Side-chain swaps in a minibinder against a HAD-superfamily hydrolase

The starting design was a three-helix minibinder of 79 residues, set against a Myxococcota hydrolase of HAD-superfamily subfamily IB (TIGR01490). All structures and binding effects here were model predictions, and experiments might show otherwise.

Starting design: SAQRDQDLANAKAKLAEAQEAIAKFLASEGKEDDMDNLDRLIALRFQFIDIVGAYPDDPDFIEEGQKLIDSMEDAIAAQ

Target: MTTRPEPNAVGAFFDVDHTLLAVNSAVLWVRYQRRIGKMSAAKALRSLTWVVRYRLSLLDLEAMTTKAVRDYAGVPVAEVEAETRAWFEAEIVRWICPEGQARVARHRRDGHVVALLSSGTRFSVEPLAERLGVEHVLCTRLEEQDGVLTGKHVAPACAGPGKVVLAEKFAAEHDIDLSRSYFYTDSFSDLPMLERVGRPQVVSPDPRLLRRARALGWPIERWQAA

Co-folded model of the target and the binder:
């Protein structure tokens, strides 16, 4: 065959925080770490400040990610995996939006390639993917060496324009036509990826994204926890 | 406009509340009310985000919001 006669696959990409989850999981992680005595008050404040900057879609998302991940230098991977899974079961599961879960199931039934596309790390995003039956995870990858986090991430961070870079690479690898694909998100910071797909889906939007979505005529939904 | 000016004043008031909440939270580390103080700070930050986020195409308003965040980071560093 000199060309591919079959149509390109359709993708369905889902953000996690304030989309598939009714909450910001990074805020809940900070709260959890404070409750169990594993995070200083100063570190908790710095972490919450990074969440605020991210929600306001501040310009240099890659530089902000670089600063945020430095605090993980030297932390054993197995320790983070175990703790994050315990936290997920105790704190996150009740925040899963049933409408989002049903939407994932619908895309799977339609034969679409479903992926999470999240600024979170694999430690929080993979347990959610497993619970929702999502095969693919695109996230901010922390550098791991000899079972230890190095305090660096693998560029690009899965945020803002970095989501487009990661999604285009994934699409090439899976024969996905992004012009026929869906992306679900709440955040104005994800505008580059919303503009990249042919079927942008705005879910529970922040005020900036709500205004832009109305101007562009994009579909708007609101999802809630059970 | 009058609404924009009021919203900026509200953001500044939320910063002042946040600075006080930061000091209280830091003072309560390891104490019984630590989690209550953290939860108040989280709520104030969400309220602040909602106010600043209402004016996404106003560069002066965004700049003021960033100055307020920087002031919070300076307060943290002073601890």
């Amino acid at each position: 065959m000199t060309t591919r006669p079959e149509p390109n696959a359709v993708g369905a990409f889902f953000d996690v925080d304030h989309t598939l989850l009714a909450v910001n999981s990074a805020v809940l992680w900070v709260r959890y770490q404070r409750r169990i005595g594993k995070m200083s008050a100063a570190k908790a404040l710095r972490s919450l400040t990074w969440v605020v900057r991210y929600r306001l879609s501040l310009l240099d998302l890659e530089a902000m990610t670089t600063k945020a991940v430095r605090d993980y230098a030297g932390v054993p991977v197995a320790e983070v995996e175990a703790e994050t899974r315990a936290w997920f079961e105790a704190e996150i599961v009740r925040w899963i939006c049933p409408e989002g879960q049903a939407r994932v199931a619908r895309h799977r039934r339609d034969g679409h390639v479903v992926a999470l596309l999240s600024s979170g790390t694999r430690f929080s995003v993979e347990p959610l993917a497993e619970r929702l039956g999502v095969e693919h995870v695109l996230c901010t990858r922390l550098e791991e060496q000899d079972g230890v986090l190095t305090g660096k991430h693998v560029a690009p961070a899965c945020a803002g324009p970095g989501k487009v870079v990661l999604a285009e690479k994934f699409a090439a690898e899976h024969d996905i036509d992004l012009s026929r694909s869906y992306f679900y998100t709440d955040s104005f910071s994800d505008l580059p990826m919303l503009e990249r797909v042919g079927r942008p889906q705005v879910v529970s939007p922040d005020p900036r994204l709500l205004r832009r979505a109305r101007a562009l005529g994009w579909p708007i939904e609101r999802w809630q926890a059970a | 406009s009058a609404q924009r000016d009021q919203d900026l004043a509200n953001a500044k008031a939320k910063l002042a509340e946040a600075q006080e909440a930061i000091a209280k939270f830091l003072a309560s580390e390891g104490k019984e009310d630590d989690m209550d103080n953290l939860d108040r700070l989280i709520a104030l930050r969400f309220q602040f985000i909602d106010i600043v986020g209402a004016y996404p195409d106003d560069p002066d308003f965004i700049e003021e919001g960033q100055k307020l965040i920087d002031s919070m980071e300076d307060a943290i560093a002073a601890q």

Binder helix 1 laid I22, F25 and L26 against a nonpolar patch formed by target A41, A44 and L45. Helix 2 ran from target arginines R31, R34 and R35, past hydrophobic L48 and V52, toward R211. Helix 3 added nonpolar contacts and paired its D70 and E73 with target R53. Each mutant was compared with the template, meaning the best design up to that point.

1. Binding under L38V, I49V and D70I was predicted to be severely impaired. Binder L38 had rested on target R31 and R34, I49 on target V52 and R55, and D70 had paired with target R53. The swaps shortened two nonpolar side chains and removed a charge, but the mutant could not be placed reliably, and no single swap could be blamed.

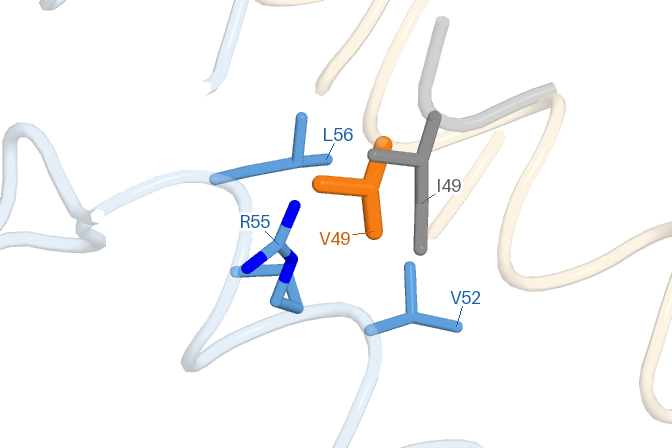
I49V overlaid on the template's pose near target V52, R55 and L56, with the old side chain gray, the new one orange and target residues blue. Each close-up shows one of several predicted models, with close polar atoms joined by dashes; the text goes by what most predictions agree on, which may be fewer bonds.

2. With M35R, the binder was predicted to bind far more weakly than the template. Its methionine had lain against target R31, R34 and R35. A further positive charge plausibly met repulsion there, although no trustworthy bound structure emerged to show it.

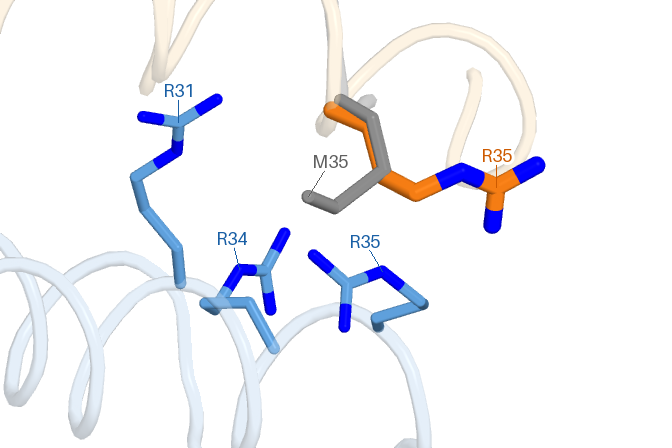
Binder M35R beside target R31, R34 and R35.

3. For this binder, D50V greatly hindered modelled binding and left its placement uncertain. Binder D50 had only grazed target P207, so its contacts did not explain the loss. Its negative charge may have suited this arginine-rich surface.

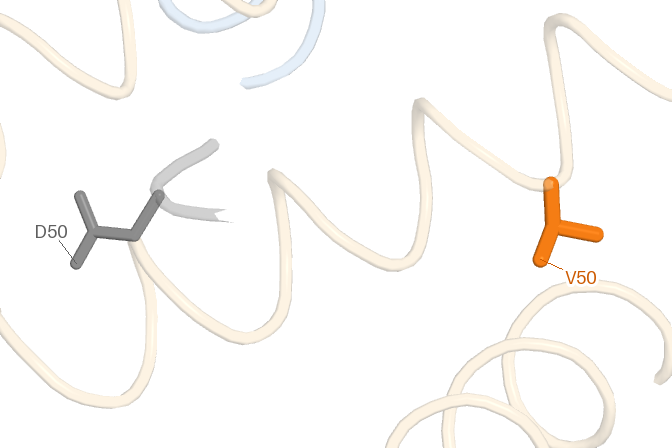
D50V overlaid on the template's pose, with no target residue near enough to draw.

4. As a variant of the template, V52I with P56L was predicted to be about equally effective and was not kept. Binder I52 still met target L56, while the new loop leucine touched target L56 and R208 in place of R208 and R211. Binder D57 gained a salt bridge to target R208, perhaps offsetting contacts lost by binder R45 and Q66.

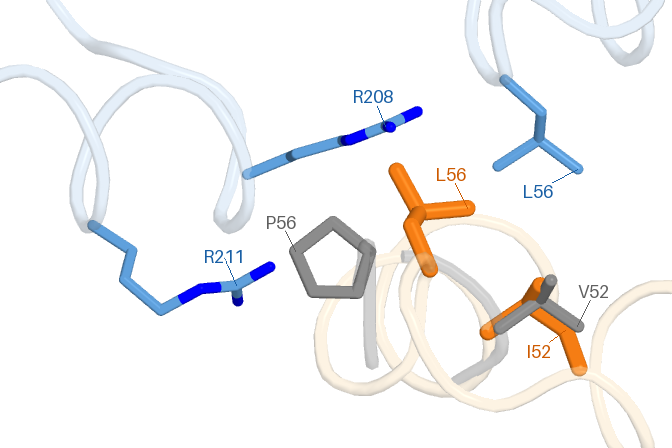
P56L and V52I with target L56, R208 and R211.

5. The computed binding call for M35F with L38V was a large loss, with no dependable bound arrangement. Both original side chains had leaned on target R31 and R34. A rigid ring and a short, branched valine may have fitted the arginines' long carbon stems poorly.

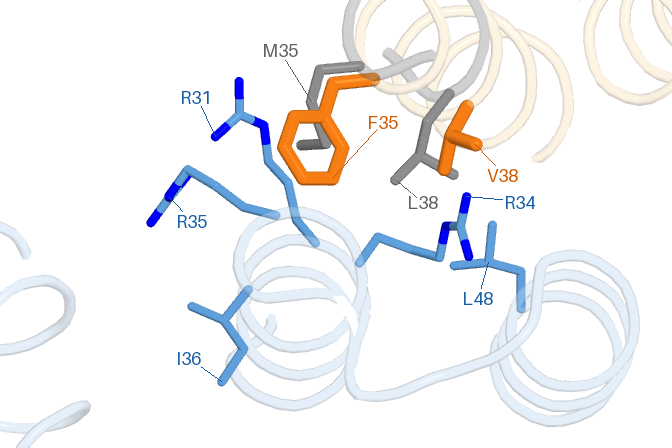
M35F and L38V overlaid on the template's pose, with target R31, R34, R35, I36 and L48.

6. Predicted binding under E73D was essentially preserved, and the template stayed. The shorter acid kept the salt bridge to target R53 and hydrogen-bonded to target T49. Binder M72 also reached that threonine, while binder R45 lost its bond to it and its packing with target L48. Either acid seemed adequate.

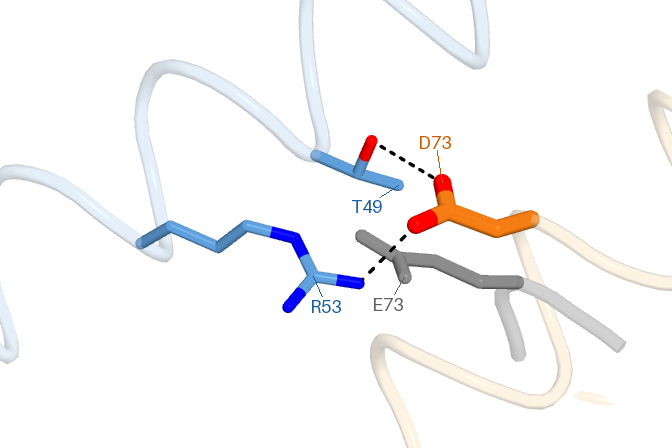
E73D with target T49 and R53.

7. The E29Q mutant was expected to bind about as strongly as the template and was set aside. Glutamine stayed against target A41 but gave up the hydrogen bond to its backbone and the salt bridge to target R34. Such links may add little when water competes for them.

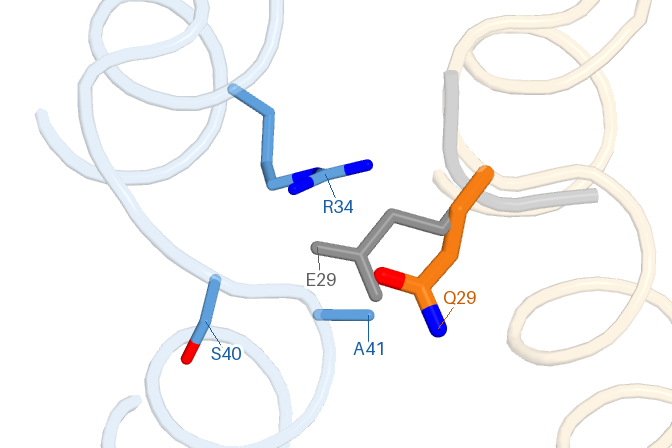
E29Q with target R34, S40 and A41.

8. Together, L38A, D39N and D70E hindered predicted binding, and the complex became uncertain. Alanine removed most of the side chain that had covered target R31 and R34, and asparagine neutralized the partner of target R31. D70E kept the charge facing target R53, making the other two likelier, though unproven, causes.

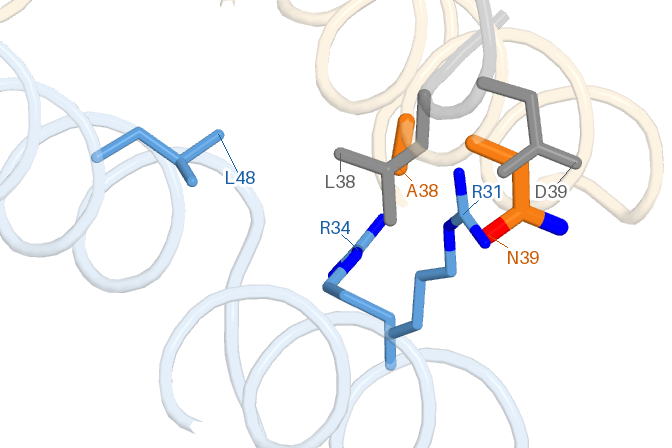
L38A and D39N with target R31, R34 and L48.

9. The L26H variant was modelled as a roughly equal binder and was not adopted. Leucine had contacted target A41 and L45, whereas histidine only brushed A41. That piece of the nonpolar contact appeared dispensable.

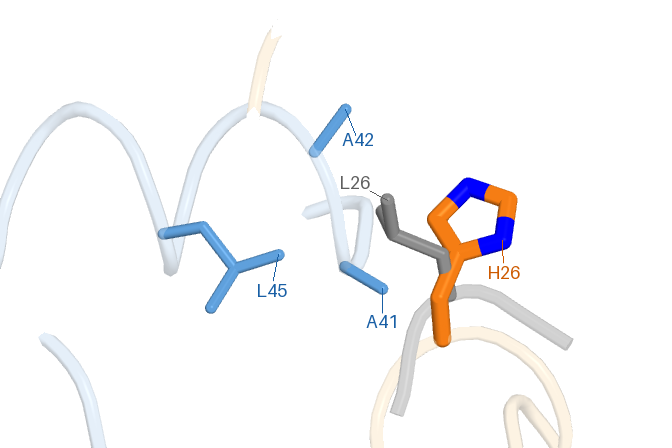
L26H with target A41, A42 and L45.

10. The call for L41P with E73D was a large predicted loss, without a credible docking. E73D alone had been tolerated and had kept its bridge to target R53, which pointed to the proline. Binder L41 had scarcely reached target L45, but it sat within helix 2, where proline probably disrupted backbone hydrogen bonding.

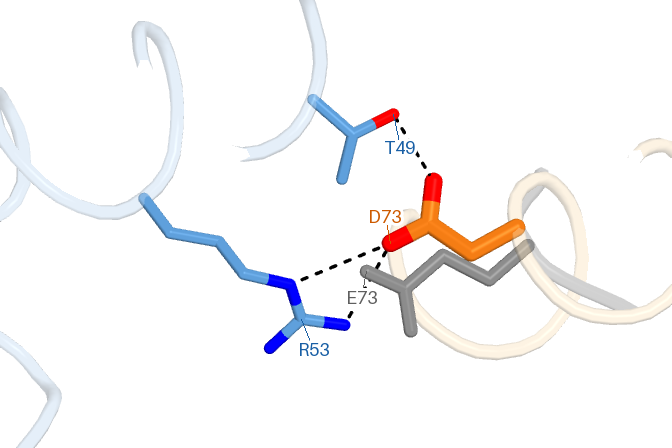
E73D beside target T49 and R53.

11. Modelled binding under M35E, L38E and Q66V was badly impaired, and no reliable complex emerged. Acids might have seemed natural partners for target R31, R34 and R35, yet the nonpolar contact of binder M35 and L38 may have mattered more. Q66V also changed a neighbor of target L58, so the cause remained unresolved.

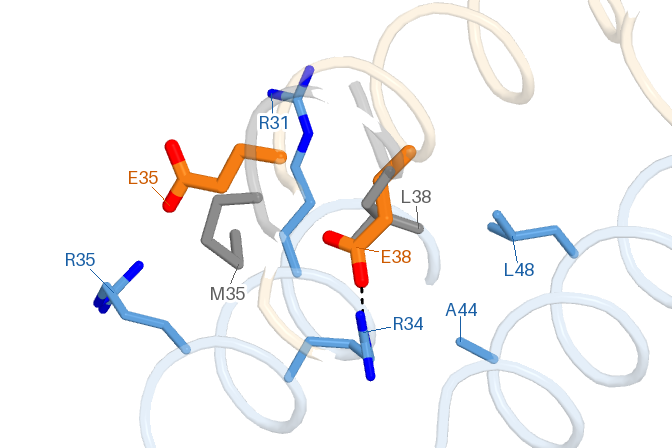
L38E and M35E with target R31, R34, R35, A44 and L48.

12. With Y55F, the binder was predicted to bind far more strongly, and it became the template. This loop residue lost only a hydroxyl and skimmed target R211 both before and after, so its own contacts did not explain the gain. Elsewhere, binder F46, I49 and M72 picked up target H18, L56 and L45 respectively, while binder R45 and P56 lost contacts. The binder may have settled into a more hydrophobic fit.

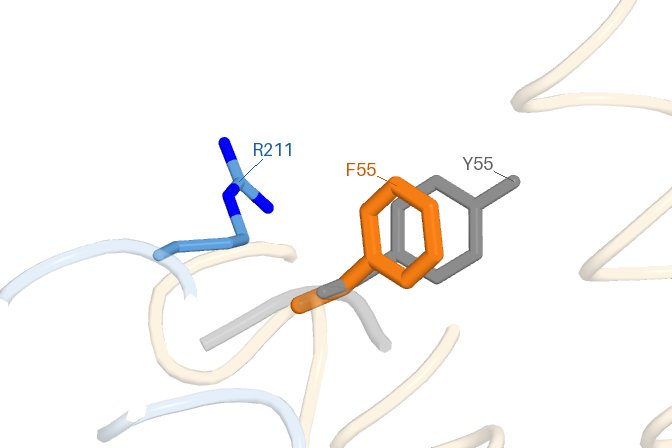
Y55F with target R211.

13. For this binder, D34S with I51M helped predicted binding, and both were carried forward. Serine replaced the salt bridge to target R34 with a hydrogen bond, and binder F25 gained contact with that arginine. Binder position 51 made no lasting target contact with either side chain, so any effect there was presumably indirect. Neither swap could be credited alone.

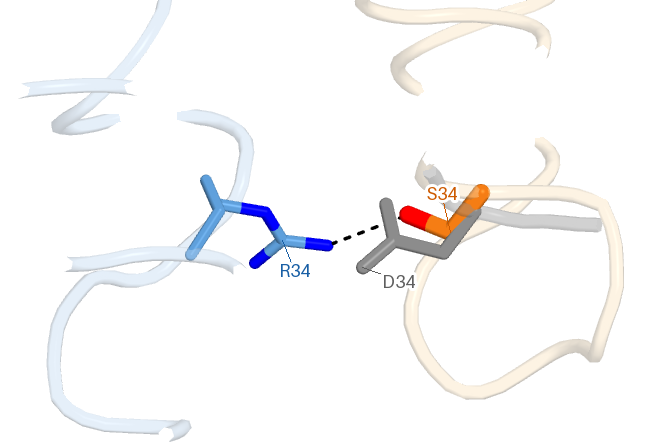
Binder D34S with target R34.

14. The variant with L26M, G53Q and E73D was computed to be a far weaker binder, with no convincing placement. Binder L26, on target A41 and L45, and E73, paired with target R53, had each tolerated a swap earlier. That cast suspicion on binder G53, near target R208 at the end of helix 2, where glycine may have allowed a tight turn.

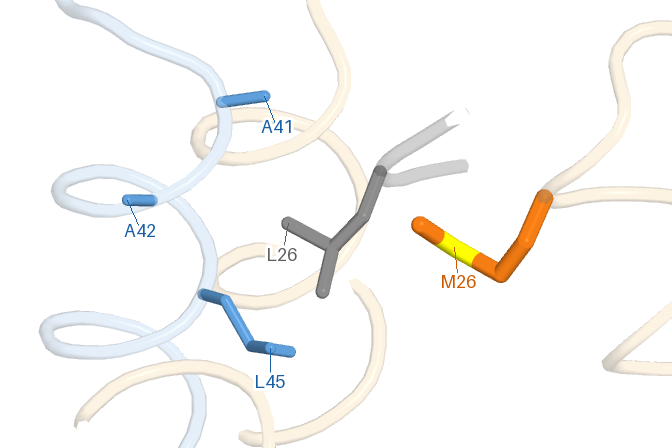
L26M overlaid on the template's pose, with target A41, A42 and L45.

15. The computed call for I49L, A54M and I76L was a gain, and all three entered the template. Binder L49 retained target V52, R55 and L56. M54 traded a backbone hydrogen bond to target R211 for contact with target P207, and L76 added target A42 to L45 and R46. Binder I69 also reached target L56. Broader nonpolar coverage was a plausible shared explanation.

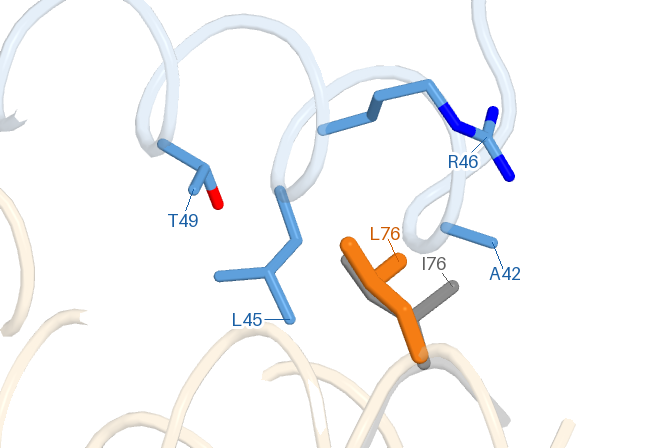
I76L with target A42, L45, R46 and T49.

16. Predicted binding under V52I, M54A and I62A was about preserved, leaving the template unchanged. Binder position 52 still only grazed target L56, and position 62 had no steady target partner. Alanine gave up most of the contact with target P207, suggesting that binder M54 was not essential.

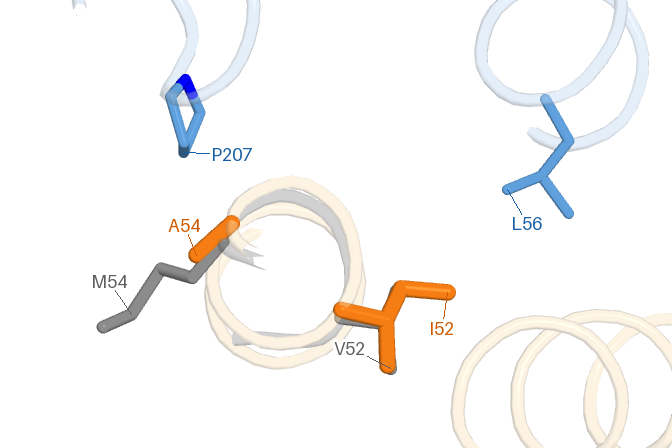
M54A and V52I with target L56 and P207.

17. The mutant with F25Y, L26M and S34Y was expected to bind far more weakly and could not be docked with confidence. Binder F25 had nestled against target R34, A41 and A44, L26 against target A41 and L45, and S34 had bonded to target R34. An added hydroxyl and a bulky new ring may have crowded this corner, although L26M, present in both this loss and an earlier one, could not be cleared.

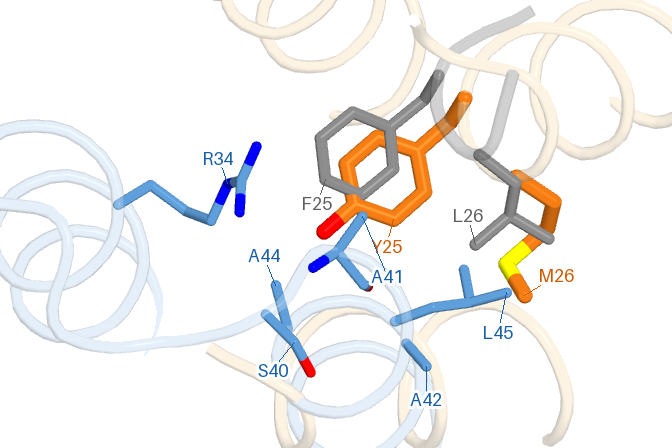
F25Y and L26M overlaid on the template's pose, with target R34, S40, A41, A42, A44 and L45.

18. For this binder, R45L, M54A and I62A were roughly neutral for predicted binding and were not kept. Binder R45 had only skirted target V27, V51 and V52, whereas leucine sat against target L48 and V52. Binder A54 exchanged target P207 for the backbone bond to R211, and binder F46 moved from target H18 to V27 and V51. The contacts apparently rearranged without net benefit.

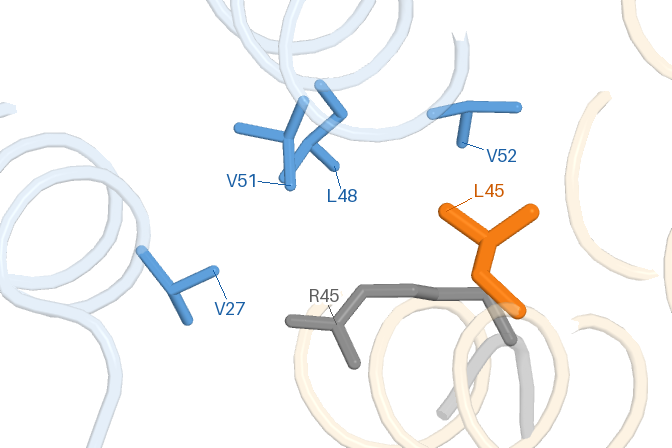
R45L with target V27, L48, V51 and V52.

The best design was mutant 15, carrying D34S, I49L, I51M, A54M, Y55F and I76L. Its predicted binding was far better than the starting design's, and its interface was modelled with confidence.

Final design: SAQRDQDLANAKAKLAEAQEAIAKFLASEGKEDSMDNLDRLIALRFQFLDMVGMFPDDPDFIEEGQKLIDSMEDALAAQ

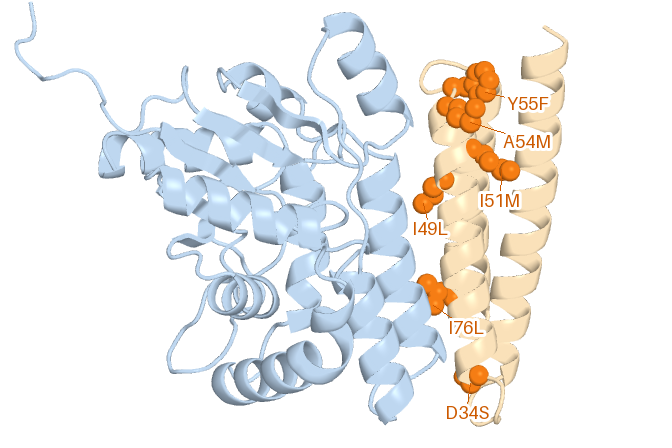
The final complex, with the target pale blue, the binder pale orange and side chains that differ from the start as orange spheres.

The predictions favored a broad hydrophobic face edged with acids. Binder I22, F25, L41, I42, L49, L68, I69, M72 and L76 covered the target's helical stretch from A41 to L56, and binder F46 met target H18. Binder D39, D50 and E73 paired with target R31, R55 and R53 respectively, and aspartate had also served at binder position 73.

Against the target's R31, R34 and R35 cluster, the favored design kept methionine and leucine at binder positions 35 and 38, with a small polar residue at 34. Phenylalanine at loop position 55 gave the only gain traced to a single swap, while binder positions 29, 45, 52, 54 and 62 appeared more forgiving. The predictions argued against a positive charge at 35 and valine at 50. Less directly, from combined swaps, they also disfavored shortening or charging L38, putting proline in helix 2, replacing G53, and adding bulk around binder positions 25 and 34.